The starting design is a 119-residue nanobody that sits against several helices and the adjoining loops of its target, a DNA metabolism protein from Clostridia. Every effect on binding described here, like every structure, is predicted by computation rather than measured.

Target sequence: MNQEKRILVCEDSMEGIFSAVYDGWKECAGGCKVNIQTSFPVSMELFTSYREIATDQSKAGKVMRTILMRLGSEVYEQICLAAASADEDRGTAIYYVLHRALGGGRCEKRVMEALADPYVSRVAKMALCVKREYHHYFGFVRFREIGGRFLLAKIQPGNDILSLMALHFSNRFPNENWVIYDEKRQKALCHEKGKECVMRKEVRIQVPGSAVGDMGEYEELWQTFCDSISIEARRNEKLQKQMLALHFRSNMPEFSVKG

Starting nanobody: EVQLVESGGGLVQPGGSLRLSCAASGFGFAYSSMSWVRQAPGKGLEWVATIGIYDGGTDYVDSVKGRFTISRDNAKKSLYLQMNSLRAEDTAVYYCAKIDVYDPGGDSRGQGTLVTVSS

The two are predicted to dock like this:
Amino acid sequence: MNQEKRILVCEDSMEGIFSAVYDGWKECAGGCKVNIQTSFPVSMELFTSYREIATDQSKAGKVMRTILMRLGSEVYEQICLAAASADEDRGTAIYYVLHRALGGGRCEKRVMEALADPYVSRVAKMALCVKREYHHYFGFVRFREIGGRFLLAKIQPGNDILSLMALHFSNRFPNENWVIYDEKRQKALCHEKGKECVMRKEVRIQVPGSAVGDMGEYEELWQTFCDSISIEARRNEKLQKQMLALHFRSNMPEFSVKG
Amino acid sequence: EVQLVESGGGLVQPGGSLRLSCAASGFGFAYSSMSWVRQAPGKGLEWVATIGIYDGGTDYVDSVKGRFTISRDNAKKSLYLQMNSLRAEDTAVYYCAKIDVYDPGGDSRGQGTLVTVSS
């Protein structure tokens, strides 16, 4: 094949990966062989061009809707799980599974059964690993009550599992204020009683020690945290709700039918 | 600039045959799924057939199965539609289309070639 290699470098996130999948499809139609990564390499490869891909929720949404509508909920779930993997090759593997499944005259709705394909095998393995990890956290997240105001759990997951935990913990603790904080990625899944979960990015949560004596610090921490959650929710709520609804539509009752 | 130029249309009697061609340029033809769509007089666009990337499989609308065959020649960057056992309801302008799988409203198509099936 006379294709030049093109490496698309995107944000280390599900939205970044799917934005790159969208742009990669256009690059492939231009005759380029596409790879998708989340970091620039230390040294550039010969005969390879690199393109930085901005995260675009509209492009990511189009990719996700196409997967769900054309390939079905089971394929959609496996692709979303693989996209949450920390593995560096997840973008490339996802891209070529979709290229195969959508590139034929008829969609290959059973594509994930074709485990002899090395990209299908990789996606299936990554999806299984991610699913195993977040199921582990369903049983082992340890909440600490902060100032009688909210529950806080800190985790350091290997995969980007935080959004996958929203439905489970919303169902388990619907009447509690809680936060699950991914320390590795500095993002938080936040639930206020009576409201839907909100994802906050670039969050640093410092919790006062358990030292007796200063309940005023807990009150101030809670108030600061509530203000942070409220500001972020107003700025990003529409786009984050749209992406969350698309991520796990097939697995969430409120998302699994016409919406 | 994507360019698609259809040819091979004409007037034919019912039961007859025609072969449509589409010359493609300005994109990686072998790496794109391609379709034929048609528009009968006073009607909307109707999908006819799709052929996948490289030697990808084919799919057809039910009304043409067994009568029409879509094919491609990647070396010549050409798409074909062999139409046999033509019927009056096949009368339409036929368009060659390059498929954008994630953005179906953004598909590129040519100017079309008219096929008239009449006695």

Numbering is sequential along each chain and follows no antibody scheme. CDR1 lies along target Cys28, Ala29 and Gly31 and also reaches Gly103. CDR2 follows the target's run of glycines from Gly103 to Gly105, pairing backbone with backbone, while binder Asp59 forms a salt bridge with target Arg106. CDR3 meets a helical surface around target Tyr22, Trp25 and Leu102, with salt bridges to the target's Lys26 and Lys62. Each candidate is made from, and compared with, the reference, meaning the best design so far.

## Candidate 1: position 32

Mutating serine 32 to threonine in CDR1 is predicted to be tolerated, with essentially no change in rank. Serine only grazes target Ala29, and threonine does the same, so the added methyl group appears to find nothing useful to do. The starting design remains the reference.

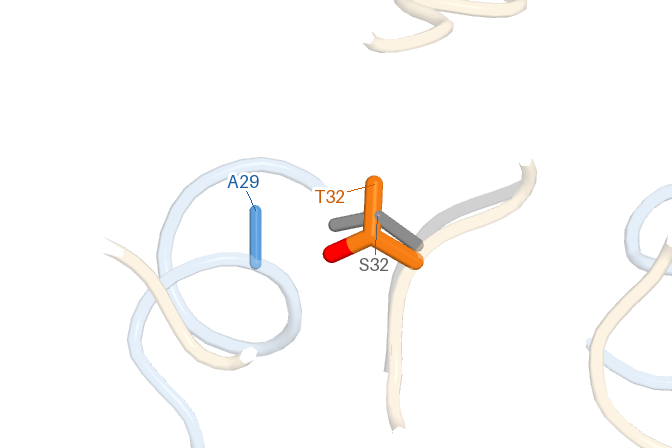
Serine 32 to threonine beside target Ala29, with the old side chain in gray, the new one in orange and the target in blue. In every panel, a dashed line is a polar contact in that particular model; the discussion ignores those that don't recur across predictions.

## Candidate 2: position 50

With threonine 50 to glutamine in CDR2, computed binding stays about level. Threonine rests against target Gly105, whereas the longer glutamine hydrogen-bonds to that residue's backbone. This looks like an even trade of a packing contact for a polar one, and the mutation is not carried forward.

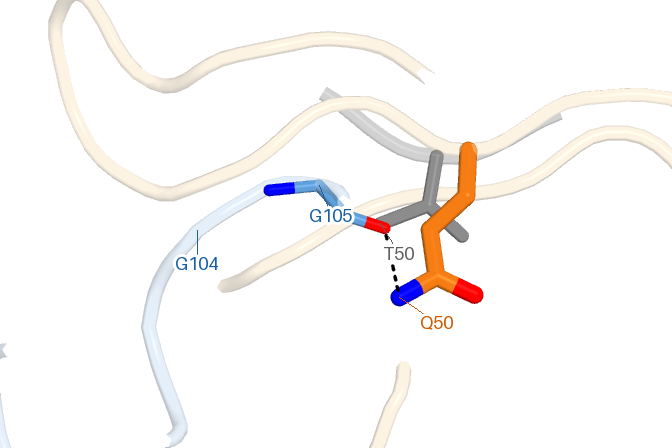
Threonine 50 to glutamine, with target Gly104 and Gly105.

## Candidate 3: position 50

Threonine 50 to tyrosine ranks far worse. The reference has threonine against target Gly105, but this candidate cannot be placed reliably on the target, so there are no new contacts to read. Since flexible glutamine is accepted here, a plausible inference is that a broad, rigid ring does not fit so near the target's backbone.

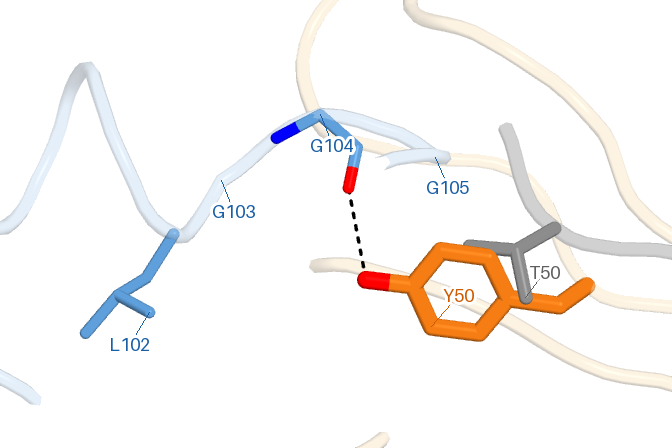
Threonine 50 to tyrosine, with the target stretch from Leu102 to Gly105.

## Candidate 4: position 101

In CDR3, valine 101 to methionine is predicted to be severely damaging. Valine nestles against target Trp25 and Leu102, and with methionine no trustworthy arrangement of the complex emerges. Both side chains are hydrophobic, which suggests that the trouble lies in methionine's length or flexibility.

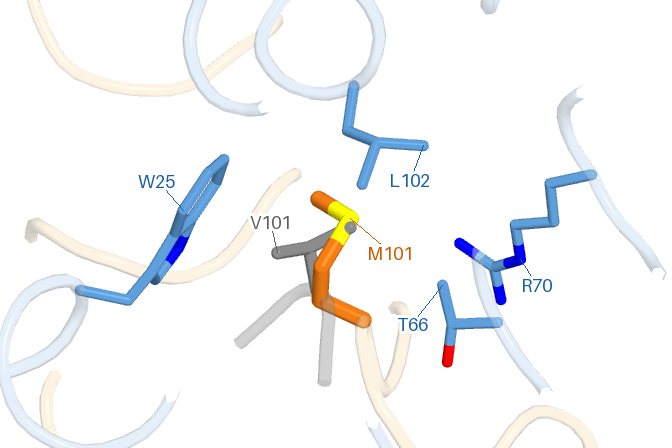
Valine 101 to methionine among target Trp25, Thr66, Arg70 and Leu102.

## Candidate 5: position 31

On mutating tyrosine 31 to leucine in CDR1, the modelled interface deteriorates. Tyrosine lies across target Cys28 and Gly31, while leucine keeps only Cys28. A new contact between binder Asp59 and target Gly105 does not make up the difference. The flat ring probably covers the end of this helix and the following loop better than a shorter, branched side chain can, and Tyr31 stays.

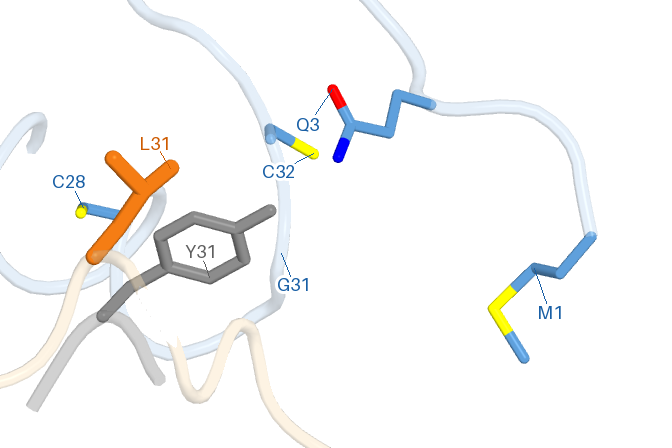
Tyrosine 31 to leucine, with target residues including Cys28, Gly31 and Cys32.

## Candidate 6: position 101

Valine 101 to proline is predicted to be advantageous. Proline preserves valine's contacts with target Trp25 and Leu102, and the backbone at this position gains a hydrogen bond to target Thr66. Its ring is compact and nonpolar like valine, and it also restricts the backbone, which may hold CDR3 in a shape suited to this surface. The Pro101 design becomes the reference.

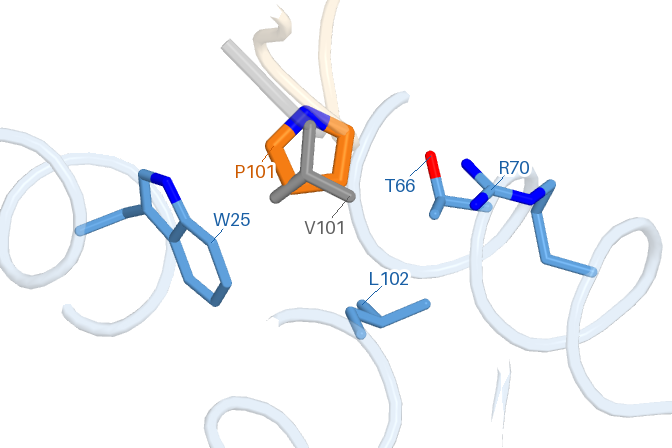
Valine 101 to proline, with target Trp25, Thr66, Arg70 and Leu102.

## Candidate 7: position 57

Changing glycine 57 to asparagine in CDR2 sends computed binding down. Locally it looks like a gain: asparagine keeps glycine's main-chain hydrogen bond with target Gly105, adds a side-chain bond to the same backbone and leans on target Gly104. Binder Asp59 picks up Gly105 too.

However, binder Ile53 loses its packing against target Trp25 and Gly103, and Pro101 loses its bond to target Thr66. Making room for a side chain here seems to cost more across the interface than it returns.

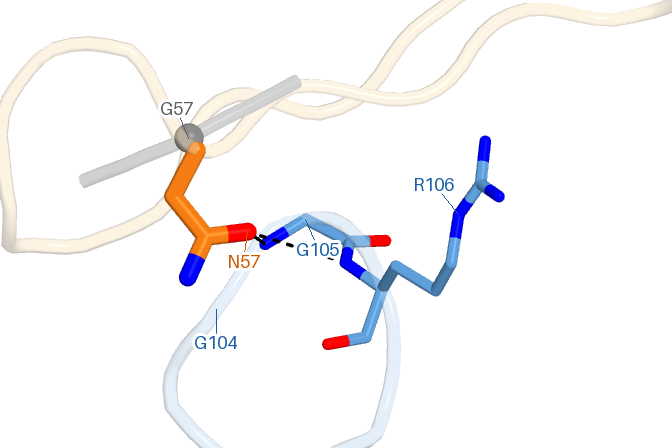
Glycine 57 to asparagine beside target Gly104, Gly105 and Arg106.

## Candidate 8: position 57

Glycine 57 to histidine is computed to be strongly unfavorable. The main-chain bond to target Gly105 disappears, and histidine merely brushes target Arg100 and Glu108 as the nanobody moves to a different position. Binder Tyr31 leaves target Cys28 for Cys32 and Lys33, and binder Gly28 bonds to the Cys28 backbone. Meanwhile, binder Ser33 and Thr50 let go of the target's glycine run. Taken with the asparagine result, this suggests that the close backbone approach depends on Gly57 having no side chain.

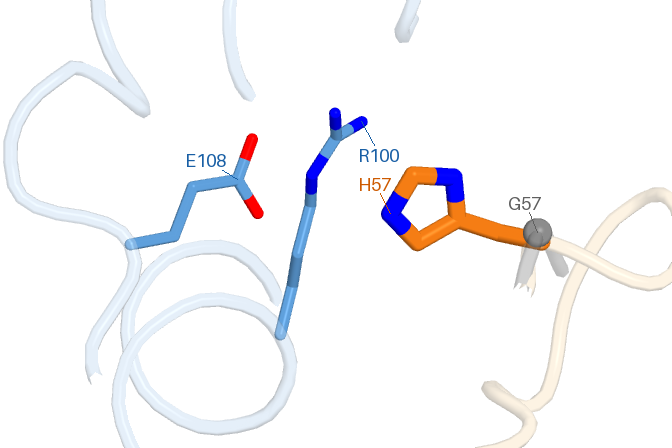
Glycine 57 to histidine near target Arg100 and Glu108, with the old binder laid onto the new pose.

## Candidate 9: position 52

With glycine 52 to methionine, also in CDR2, the modelled interface deteriorates sharply. Glycine makes only glancing contact with target Gly103, Gly104 and Gly105, whereas methionine settles against target Arg100 in a displaced complex. Binder Phe27 now meets target Ala29, Tyr31 again slides from target Cys28 to Cys32 and Lys33, and binder Ser33 and Thr50 lose their hold on the glycine run. A residue that makes little contact can still matter, here probably by being small enough to let its neighbors reach the target.

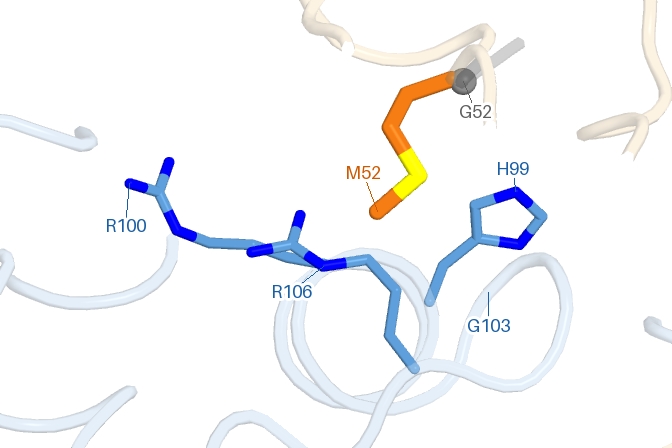
Glycine 52 to methionine with target His99, Arg100, Gly103 and Arg106, the old binder superimposed on the new pose.

## Candidate 10: position 101

Proline 101 to tyrosine ranks far below the reference. Proline provides contacts with target Trp25 and Leu102 and the backbone bond to Thr66, but the tyrosine complex is too uncertain to say what replaces them. As with methionine, excess size is the likely problem.

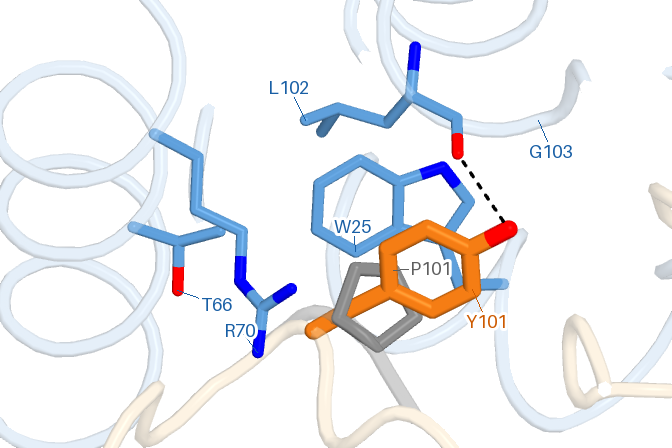
Proline 101 to tyrosine, with target Trp25, Thr66, Arg70, Leu102 and Gly103.

## Candidate 11: position 53

For isoleucine 53 to proline in CDR2, computed binding goes down steeply. Isoleucine touches target Trp25, His99 and Gly103, and its main chain hydrogen-bonds with that of Gly103. The proline candidate has no dependable placement, so the explanation rests on chemistry. Proline lacks a backbone amide hydrogen, reaches less far and constrains the loop, any of which could upset this pairing.

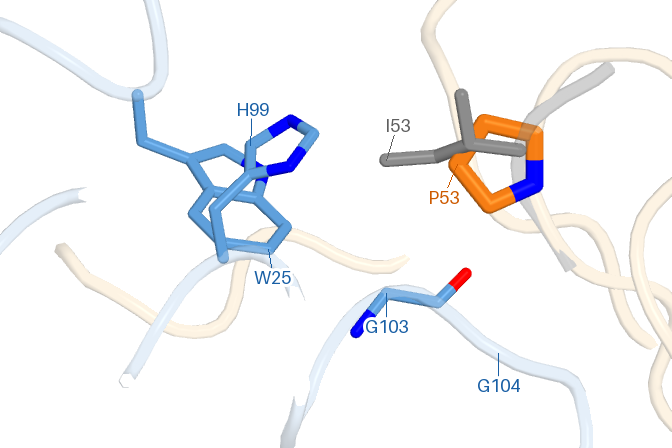
Isoleucine 53 to proline with target Trp25, His99, Gly103 and Gly104, the variant laid onto the earlier design's pose.

## Candidate 12: position 33

Serine 33 to isoleucine in CDR1 is computed to be favorable. Serine hydrogen-bonds to the backbone of target Gly103. Isoleucine gives up that bond but fits against both Gly103 and target Trp25. Covering more of the tryptophan ring with a nonpolar side chain is apparently worth more than a small polar contact that must compete with water. Ile33 joins Pro101 in the reference.

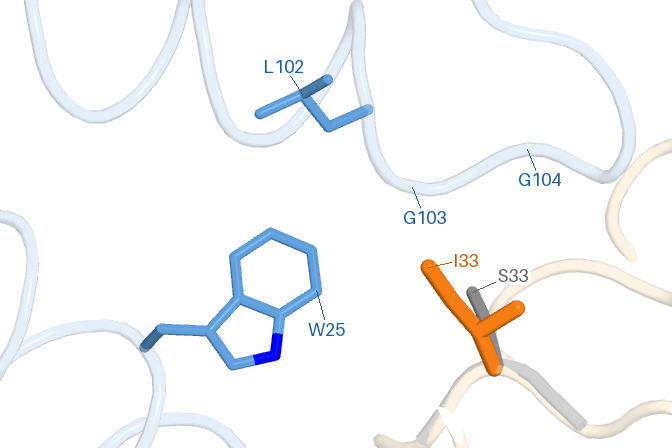
Serine 33 to isoleucine, with target Trp25, Leu102, Gly103 and Gly104.

## Candidate 13: position 101

Proline 101 to tyrosine, now alongside Ile33, is again predicted to be highly damaging. This time the contacts can be read. Tyrosine retains target Leu102 and the backbone bond to Thr66, but leaves Trp25 and extends to target Arg70 and Cys107. Its binder neighbor Tyr102 also loses target Val21. The large ring seems unable to occupy proline's place, and keeping the hydrogen bond is not enough to compensate.

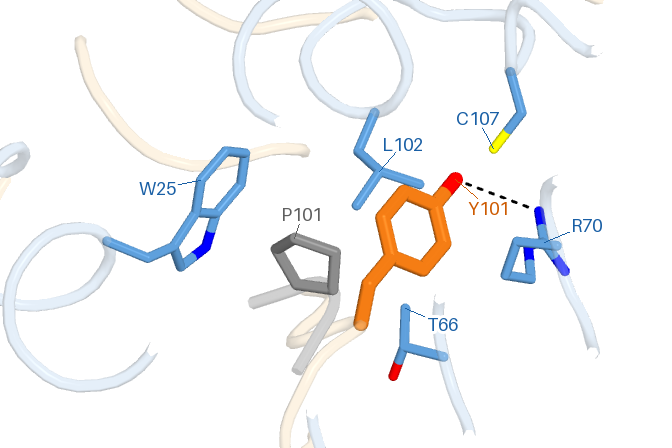
Proline 101 to tyrosine among target Trp25, Thr66, Arg70, Leu102 and Cys107.

## Candidate 14: position 100

On changing aspartate 100 to phenylalanine in CDR3, the modelled interface improves. Aspartate's salt bridge with target Lys26 gives way to a ring lying against target Tyr22, Trp25 and Lys26 itself. Binder Asp103 also gains packing with target Tyr22 and Lys62, although Pro101 loses its bond to target Thr66.

Lysine has a long hydrocarbon stem, so together with the aromatic residues it can offer a largely nonpolar surface. Burying that patch probably outweighs the lost charge pair. The reference now carries Ile33, Phe100 and Pro101.

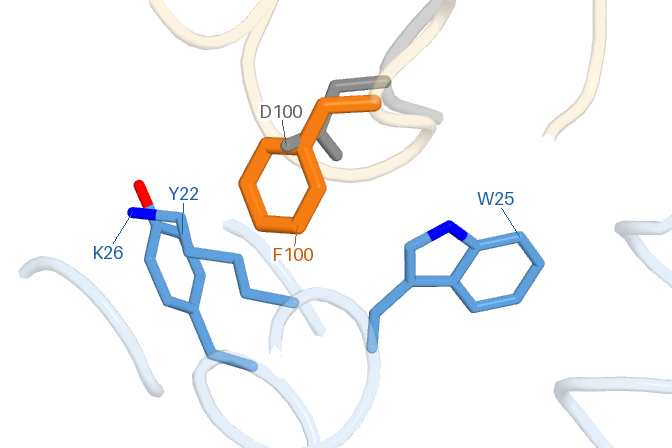
Aspartate 100 to phenylalanine, with target Tyr22, Trp25 and Lys26.

## Candidate 15: position 102

Tyrosine 102 to isoleucine in CDR3 ranks much worse. Tyrosine spans target Val21, Tyr22, Trp25, Val63, Thr66 and Leu102. Isoleucine holds on to Tyr22, Trp25 and Val63 and makes a backbone bond to Thr66, but no longer reaches Val21 or Leu102. Further off, binder Ile33 loses target Trp25, and binder Ile53 and Gly57 lose their main-chain bonds to the glycine run. Such widespread losses suggest that the ring helps seat the whole nanobody.

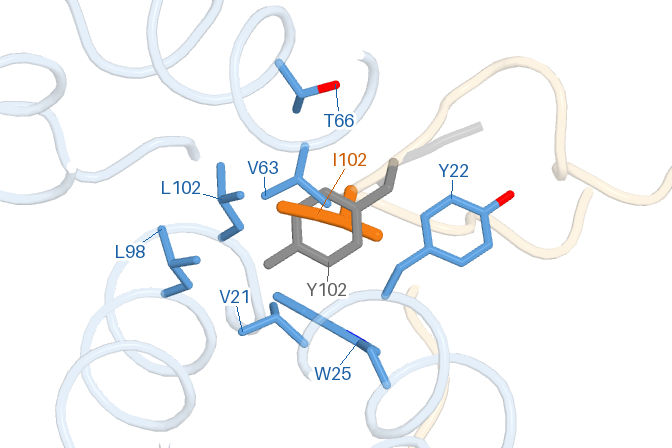
Tyrosine 102 to isoleucine among target Val21, Tyr22, Trp25, Val63, Thr66, Leu98 and Leu102.

## Candidate 16: position 102

Tyrosine 102 to phenylalanine is computed to be unfavorable, though less so than isoleucine. Phenylalanine touches the same target residues as tyrosine, so the local contacts do not explain the drop. Elsewhere, binder Tyr31 loses target Ala29 and binder Ile33 loses target Trp25. The hydroxyl may fine-tune how the ring, and with it the nanobody, sits. Tyr102 is retained.

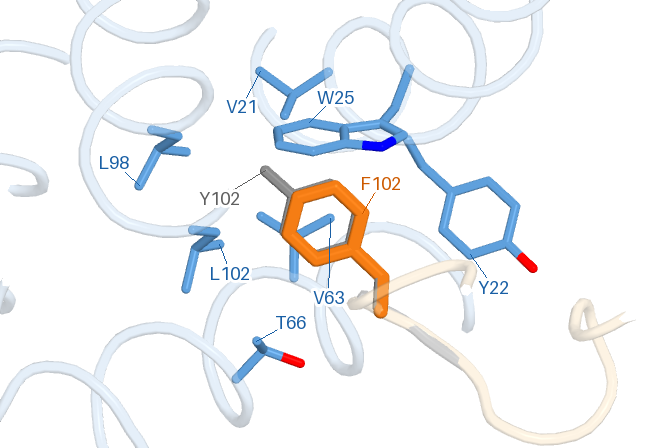
Tyrosine 102 to phenylalanine, with target Val21, Tyr22, Trp25, Val63, Thr66, Leu98 and Leu102.

## The final design

The best design is candidate 14, which combines serine 33 to isoleucine, aspartate 100 to phenylalanine and valine 101 to proline. It ranks far better than the start, and its interface is predicted with confidence.

Final sequence: EVQLVESGGGLVQPGGSLRLSCAASGFGFAYSIMSWVRQAPGKGLEWVATIGIYDGGTDYVDSVKGRFTISRDNAKKSLYLQMNSLRAEDTAVYYCAKIFPYDPGGDSRGQGTLVTVSS

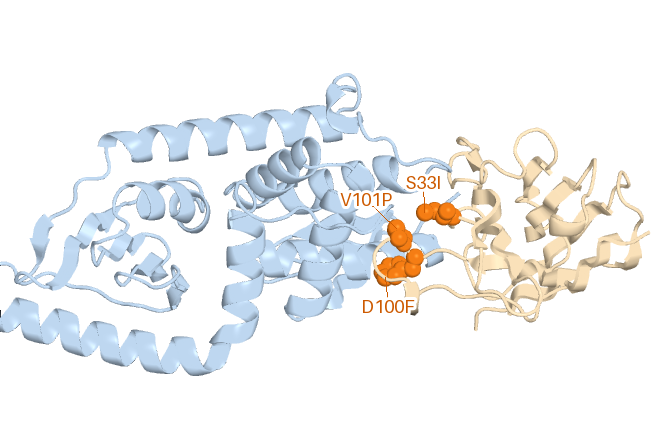
The whole final complex, with the target in pale blue, the binder in pale orange and the side chains that differ from the start as orange spheres.

## What this target wants

The predictions favor nonpolar coverage of target Trp25 and the helical surface around it, supplied by binder Ile33, Ile53, Phe100, Pro101 and Tyr102. Isoleucine at 33 and phenylalanine at 100 are preferred even at the price of a hydrogen bond or a salt bridge. Shape matters as well. Position 101 favors a compact residue, with proline ahead of valine and both far ahead of methionine or tyrosine. Position 102 favors the full tyrosine, hydroxyl included, and at 31 tyrosine does better than leucine.

Along target Gly103 to Gly105, the predictions favor close backbone pairing through binder Ile53 and Gly57. That means keeping glycine at 52 and 57, avoiding proline at 53, and using threonine or glutamine rather than tyrosine at 50. Extra local contacts are no advantage if they unseat neighboring residues.

Polar contacts complete the modelled interface, although no candidate tests these positions: binder Gly28 and Tyr54 hydrogen-bond to target Ala29 and His99, and binder Asp59 and Asp103 pair with target Arg106 and Lys62. Overall, the favored binder brings well-fitted hydrophobic side chains to the helices and keeps bulk away from the glycine run.